# A helical minibinder against an E. coli family 4 glycosyltransferase

A cysteine sat in the middle of the site, on a target helix that also presented a leucine, a tyrosine and several asparagines. The target was a glycosyltransferase family 4 protein from Escherichia coli, possibly a single domain of it, and the binder was a 72-residue miniprotein.

Target sequence: MVAKKFNNINGEIKFVFIGRLHSQKGVDRALKYIHLFKKQHEEIRFDIYGPDEGELNNIINKVNKLGLQDKVVYKGVVDNNKVNDILTQYDFYLQFSHFEGMAMSVVDAMQVGVIPIVNNVGEIPNYVKNNINGIILDDKKLGDENYLNLNISCLLNIIKNDGGYFLYNIA

Starting binder sequence: MSKKLSPKAKKVAKVIKEFVKNQGLENIFKSDKEEKKKYFSDLLDKYADLFEANFGVLPEEIEALKEYFRNR

In silico complex, binder last:
């Protein structure tokens, strides 16, 4: 089995989202998570790719309101044939959709070794198992900042103390 | 007799201490034992599923953590 290992936590932690910028994808919820994450580990980057389907202005406004301009970048639209090459540059795939079916973008990220940080909607709980092949949060608790902060603290503890071993193959 | 924390419970204790620090609530550690027990018991009970999911702690380890924080 092949596992992702974090040998040096002092490095930048790289997050990505790739998909349509529609409110259903919950990028605003991902921005809140990044905001809280930055307070515990400042060296982060969150890159957002995909066509605007109505949410881009809200995303930009929230980045500004949260003071994330130096950490969060909208990178534009990407060709489908380049998605896997882009994904491999990142540590985590971050997606907090309000609803999903299979969530093929999450599956795509997992298949190239990017660790999903996701909520338990649609079919996602069937293939993401917490601390085995990803991080799965309770969708009903995403509004609870203590829940998010504690979850982030757990992740950072795991990365710093255990090297962050994750199995990339779905068990 | 003091209860020793398991290795998994020690990780949870560290996470909780860092959380309290990050929230600016360190003054809770200067509170009396009953106030500390109540605060940490409420926290541990509310988020037990989170700690179980992330570190595999058992319910008895959650209970040991409540007593650990009472005596800090």
């Amino acid at each position: 089995m092949v596992a992702k290992k974090f040998n040096n936590i002092n490095g930048e932690i790289k997050f990505v989202f790739i998909g349509r910028l529609h409110s259903q994808k919950g990028v605003d919820r991902a921005l809140k998570y990044i905001h809280l994450f930055k307070k515990q580990h400042e060296e982060i980057r969150f890159d957002i790719y995909g066509p605007d389907e109505g949410e881009l202005n809200n995303i930009i406004n929230k980045v500004n309101k949260l003071g994330l301009q130096d950490k969060v970048v909208y990178k534009g639209v990407v060709d489908n044939n380049k998605v896997n090459d882009i994904l491999t540059q990142y540590d985590f795939y971050l997606q907090f959709s309000h609803f999903e079916g299979m969530a093929m973008s999450v599956v795509d990220a997992m298949q190239v070794g990017v660790i999903p940080i996701v909520n338990n909607v649609g079919e996602i709980p069937n293939y993401v198992k917490n601390n085995i092949n990803g991080i799965i949060l309770d969708d009903k608790k995403l509004g609870d900042e203590n829940y998010l902060n504690l979850n982030i603290s757990c992740l950072l503890n795991i990365i710093k103390n255990d090297g962050g071993y994750f199995l990339y193959n779905i068990a | 007799m003091s209860k020793k924390l398991s290795p998994k419970a020690k990780k949870v204790a560290k996470v909780i201490k860092e959380f309290v620090k990050n929230q600016g609530l360190e003054n809770i550690f200067k509170s009396d034992k009953e106030e500390k027990k109540k605060y940490f018991s409420d926290l541990l009970d509310k988020y037990a599923d989170l700690f179980e999911a992330n570190f595999g702690v058992l319910p008895e380890e959650i209970e040991a953590l409540k007593e650990y924080f009472r005596n800090r």

All structures and binding effects described here came from computation, not from experiment.

The starting binder met the target with two helices. On helix 1, V15 lay against the target's cysteine, C154, and its neighbors S153 and N157. Binder F19 covered target N146, N149 and L150, while binder K11 formed a salt bridge with target D162. From helix 3, Y47, L50, F51 and F55 packed along the same target helix, and A53 and N54 reached the target loop carrying N130 and N131. A script chose the mutations, and each trial was built on the running best and compared with it.

## Helix 1 and the cysteine patch

Trial 1, V15A, was strongly disfavored by the calculation. The binder's valine had rested on target S153, C154 and N157, and with alanine in its place no reliable pose emerged. Removing two methyl groups may have left this patch underfilled in the starting design, but there were no new contacts to check that against.

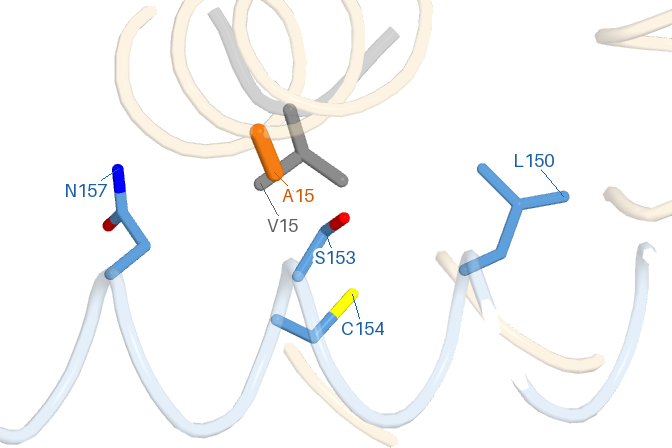
V15A beside target L150, S153, C154 and N157, with the old side chain in gray, the new one in orange and the target's residues in blue. In every panel, a dashed line is a polar contact in that particular model; the text follows the consensus of the predictions, so the two can differ.

Trial 2 combined K11L with A53D and was predicted to be beneficial, so both mutations entered the running best. On helix 1, the lysine's salt bridge to target D162 gave way to a leucine that only grazed target N157 and N161. On helix 3, A53 had made a backbone hydrogen bond to target N130, whereas the aspartate lay loosely beside N130 and N131. Binder N54 also lost its backbone hydrogen bond to N131. These losses did not explain the gain, and the trial could not separate the two mutations.

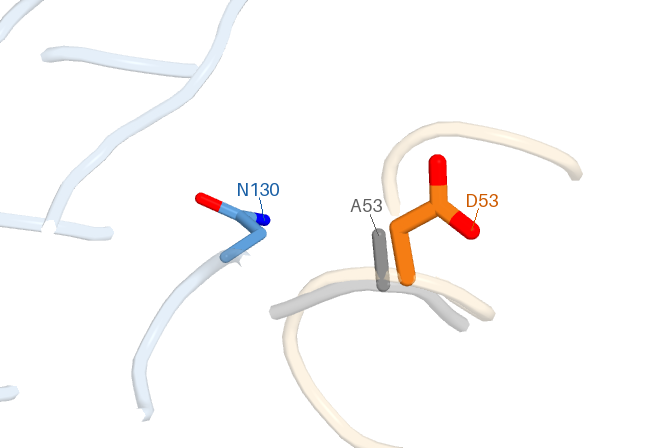
The A53D mutation next to target N130.

In trial 3, V15Y and F19L together were predicted to be strongly deleterious. The tyrosine kept only target S153 from the valine's patch, losing C154 and N157, and the leucine held target N146 and L150 but no longer reached N149. Elsewhere, binder L11 settled on N157, Q23 hydrogen-bonded to N146, and a hydrogen bond to N131 passed from N54 to the backbone of D53. A bulky ring at 15 and a smaller side chain at 19 may have unseated helix 1, though either could have been responsible.

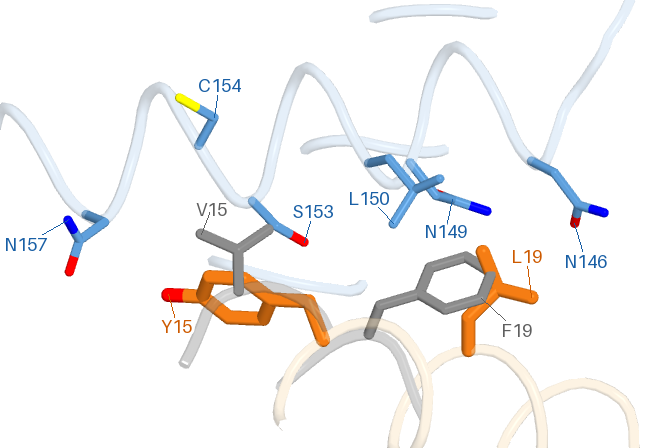
V15Y and F19L with target N146, N149, L150, S153, C154 and N157.

## The two binder helices along the target helix

The calculation strongly disfavored L50H in trial 4. This leucine on binder helix 3 had nestled against target Y147, L150 and N151, and the histidine variant could not be placed with confidence. A flat, polar imidazole was probably a poor substitute for a branched hydrocarbon beside the target's tyrosine and leucine.

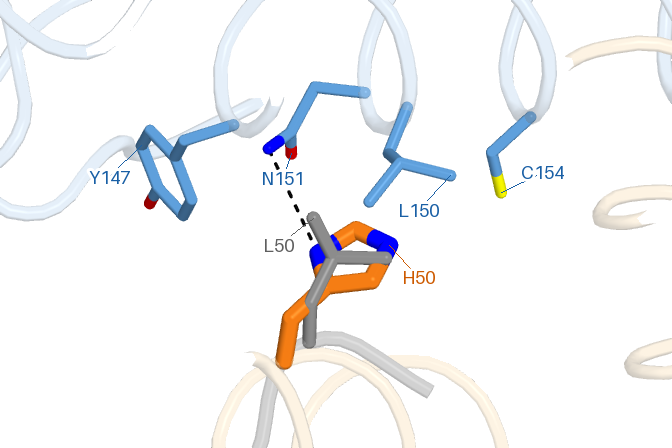
L50H among target Y147, L150, N151 and C154.

Trial 5 made V15A again, now alongside L11 and D53, and was favored by the calculation. A15 joined the running best. The alanine gave up the valine's contact with target N157 but kept S153 and C154, adding a backbone hydrogen bond to S153. Binder F51 now reached C154, and the backbone of D53 bonded to target N130 and N131, while N54 lost its hydrogen bond to N131 and its contact with C154.

The smaller side chain seemed to let the binder settle differently around the cysteine. Since the same mutation had been strongly disfavored in trial 1, its predicted value depended on K11L, A53D or both.

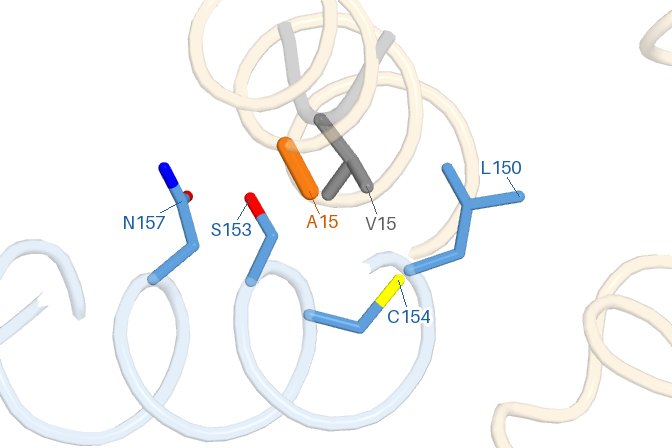
V15A facing target L150, S153, C154 and N157.

L50N, in trial 6, was predicted to be highly deleterious. The leucine's packing against target Y147, L150 and N151 was replaced by no dependable pose at all. Asparagine is close to leucine in size, which suggested that filling the space was not enough and that the position needed a nonpolar surface.

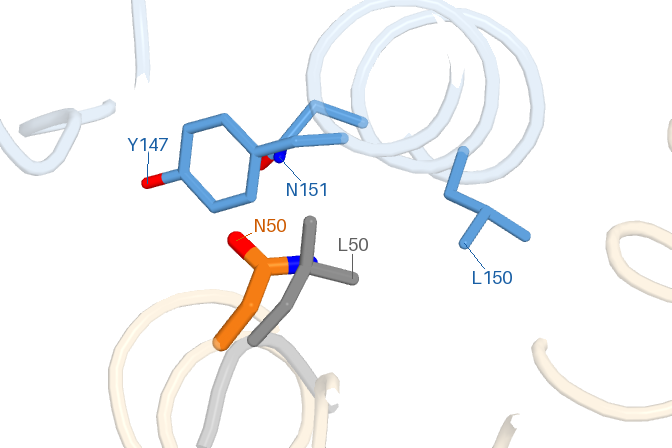
L50N with target Y147, L150 and N151.

## The polar edges and a binder loop

Trial 7 paired L11R with Y47F, and the calculation disfavored it by a wide margin. Binder L11 had been in light contact with target N157, I158 and D162, and the arginine formed a salt bridge with D162. At 47, phenylalanine kept the tyrosine's packing on target N146, Y147 and L150 but lost both the hydrogen bond and the packing with D144. Binder A15 gained contact with N157. The missing hydroxyl was a plausible cost, since it could donate to the D144 carboxylate, but its effect could not be separated from that of the new charge at 11.

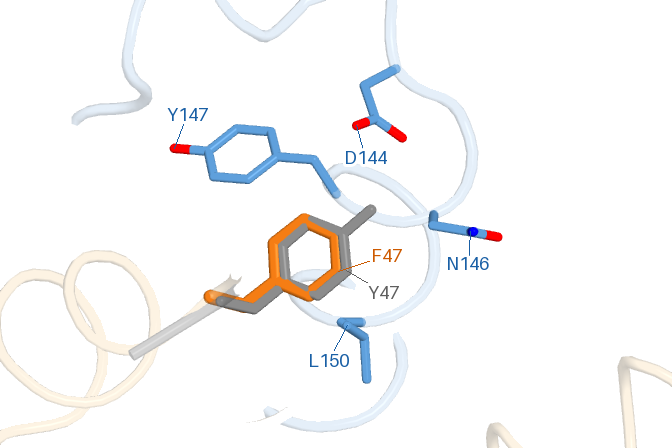
Y47F beside target D144, N146, Y147 and L150.

N54S alone made up trial 8 and was predicted to be deleterious. The binder's asparagine had leaned on target N130 and hydrogen-bonded both to it and to the backbone of I136, in a target strand. Serine merely brushed N130, N131 and I136, and neighboring D53 lost its backbone bond to N131. An amide can donate and accept hydrogen bonds through separate atoms, and the shorter serine apparently could not bridge loop and strand in the same way.

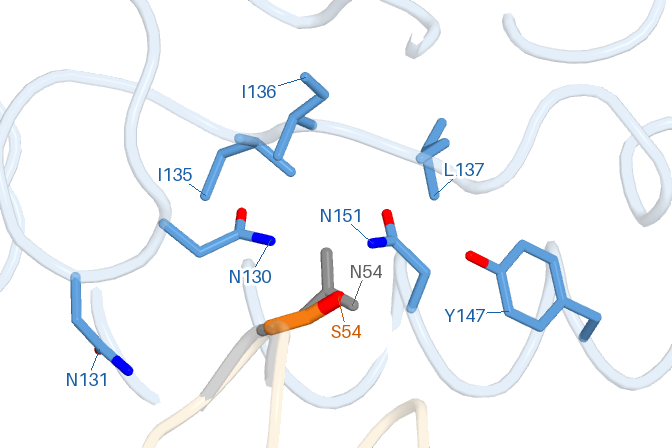
N54S near target N130, N131, I135, I136, L137, Y147 and N151.

Trial 9, L58T, was also disfavored by the calculation. Position 58 lay in a binder loop, and neither leucine nor threonine made lasting contact with the target. The interface therefore offered no explanation, although an effect on the binder's own packing was possible.

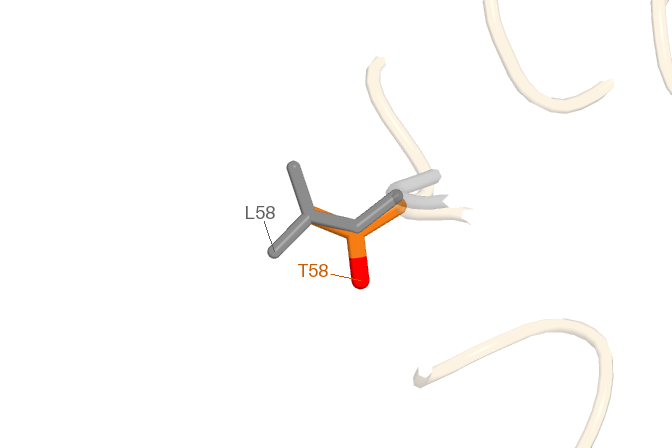
L58T, with no target residue close enough to be drawn.

## The helix 3 core and the helix 1 flank

For L50F in trial 10, the prediction was strongly deleterious. Where leucine had fitted against target Y147, L150 and N151, phenylalanine left the complex without a trustworthy pose. As this replacement was nonpolar, polarity could not account for every result at 50. Together with histidine and asparagine, it pointed to a need for leucine's shape as well as its hydrophobicity.

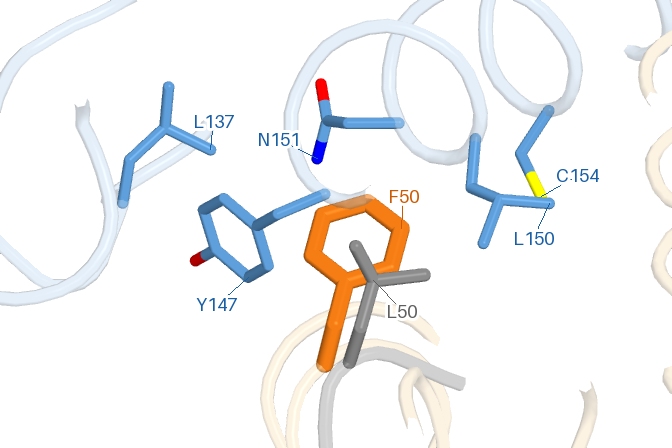
L50F, laid onto the earlier design's pose, with target L137, Y147, L150, N151 and C154.

Trial 11 restored the starting lysine through L11K and was heavily disfavored by the calculation. The leucine's glancing contacts with target N157, I158 and D162 were exchanged for a salt bridge to D162. This single mutation showed that leucine was preferred in this background, although the contacts alone did not say why. An exposed salt bridge often gains little, because both charges must shed water and a flexible side chain must be held still. Such a cost could also have applied to the arginine of trial 7.

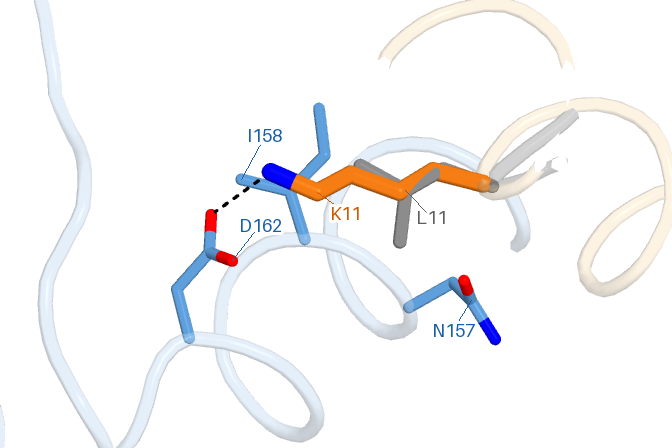
L11K near target N157, I158 and D162.

Trial 12 brought together L11K, E18D and N54S, a set predicted to be strongly deleterious. The lysine again paired with target D162 and also packed against it. On helix 1, E18 had only skimmed target S153, while the shorter aspartate hydrogen-bonded to N157. S54 kept the bond to the I136 backbone but lost N130, and the backbone bonds from binder A15 to S153 and from D53 to N131 disappeared. L11K and N54S had each been disfavored alone, so the result said little about E18D.

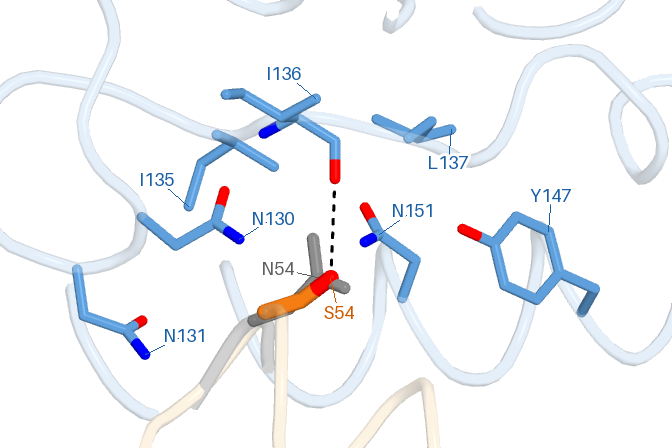
N54S with target N130, N131, I135, I136, L137, Y147 and N151.

The calculation strongly disfavored A15V with Q23R in trial 13. Valine regained target N157 but lost the alanine's backbone bond to S153. Farther along helix 1, the arginine stayed as loosely placed by target N146 and N149 as the glutamine had been, and also came near E145. Binder F51 left C154, D53 lost its backbone bonds to N130 and N131, and N54 returned to N131 and C154. This reversed the rearrangement of trial 5, which made the valine a likely contributor without ruling out the arginine.

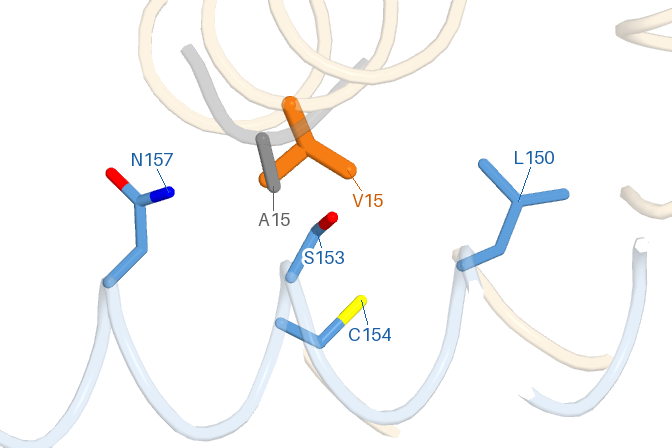
A15V against target L150, S153, C154 and N157.

## The aromatic face of helix 3

Trial 14 introduced Y47F, L50Y and F55L, and was predicted to be severely deleterious. Binder Y47 had bonded to target D144, L50 had lain against Y147, L150 and N151, and F55 had covered N151, C154, L155 and I158. The triple mutant had no credible pose. Another ring at 50 fitted the earlier pattern, but the share of each mutation was unknown.

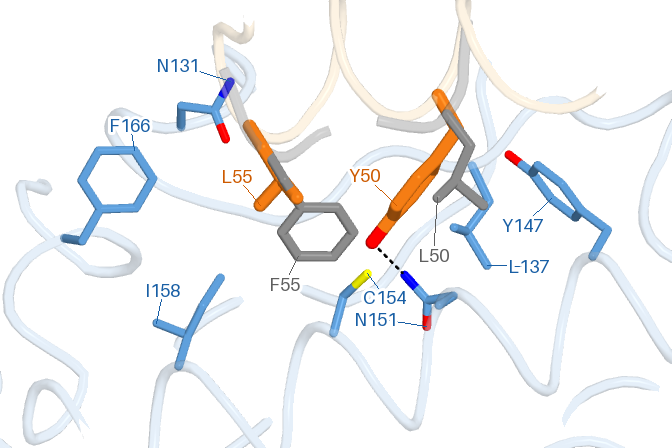
F55L and L50Y with target N131, L137, Y147, N151, C154, I158 and F166.

In trial 15, L43N with F51Y was sharply disfavored by the calculation. Position 43 on helix 3 made only marginal contact with target L150, whether as leucine or as asparagine. Binder F51 had spanned target L150 and C154, whereas tyrosine kept only C154, and A15 picked up N157. The added hydroxyl may have suited this nonpolar patch poorly, or the asparagine, a weak helix former, may have destabilized the binder.

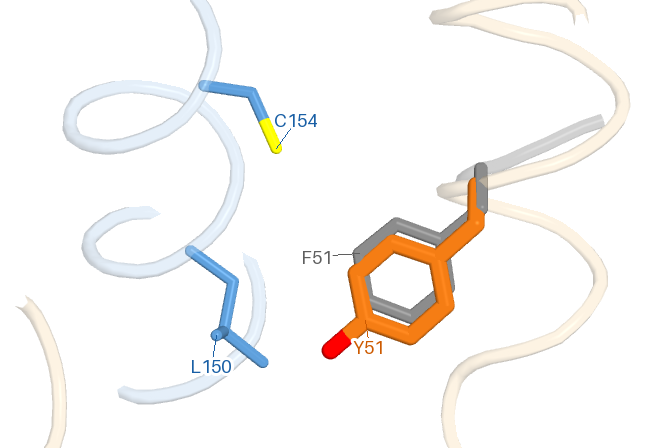
F51Y beside target L150 and C154.

## The outer edge of helix 1

Trial 16 combined E18D, V20I and N22S and was predicted to be beneficial, so all three were carried forward. As in trial 12, the aspartate traded the glutamate's faint contact with target S153 for a hydrogen bond to N157, whose amide is a natural partner for a carboxylate. Serine at 22 packed against target Q40, which the asparagine had only grazed. Neither valine nor isoleucine at 20 had a persistent target contact. The contacts at 18 and 22 were plausible sources of the gain, but no mutation was isolated.

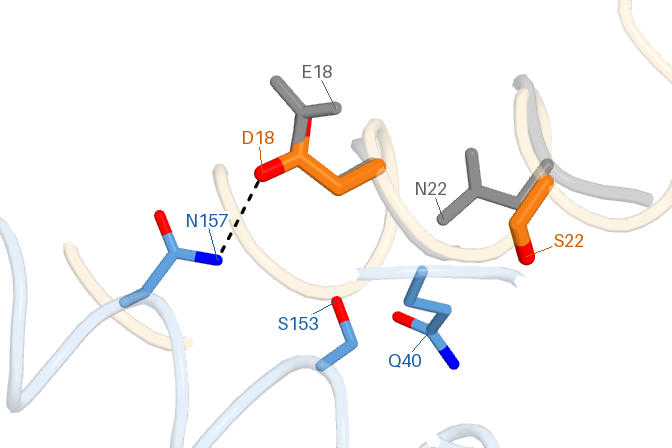
E18D and N22S with target Q40, S153 and N157.

## The interface as a whole

The best design was that of trial 16, carrying K11L, V15A, E18D, V20I, N22S and A53D. The calculation strongly favored it over the start and modelled its interface with confidence. In that model, binder L11 packed against target N157 and N161, K14 lay on N157, and K8 packed against I170 and hydrogen-bonded to its backbone.

Final binder sequence: MSKKLSPKAKLVAKAIKDFIKSQGLENIFKSDKEEKKKYFSDLLDKYADLFEDNFGVLPEEIEALKEYFRNR

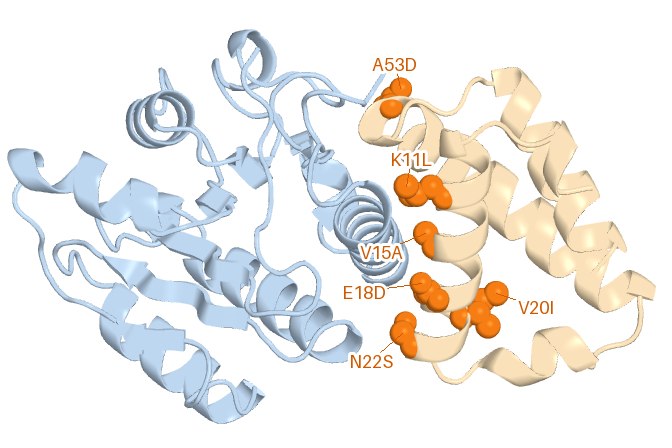
The whole final complex, with the target in pale blue, the binder in pale orange and the side chains that differ from the start as orange spheres.

The predictions favored a nonpolar binder face over target Y147, L150 and C154, bordered by hydrogen bonds. The clearest preference was for leucine at binder position 50, where every polar or aromatic replacement lost a reliable pose. Around it, F19, F51 and F55 covered the target helix and Y47 bonded to target D144. Keeping these aromatics was favored, though each had been changed only alongside other mutations.

On helix 1, the predictions favored leucine at 11 and a small alanine at 15 against target S153 and C154, with alanine favored only once L11 and D53 were present. At the edges they favored asparagine at 54, linking target N130 to the I136 backbone, and, as part of a group, aspartate at 18 toward N157 and serine at 22 toward Q40. They weighed against a positive side chain at 11 despite its salt bridge to D162, against shortening N54 to serine, and against threonine in place of the loop residue L58.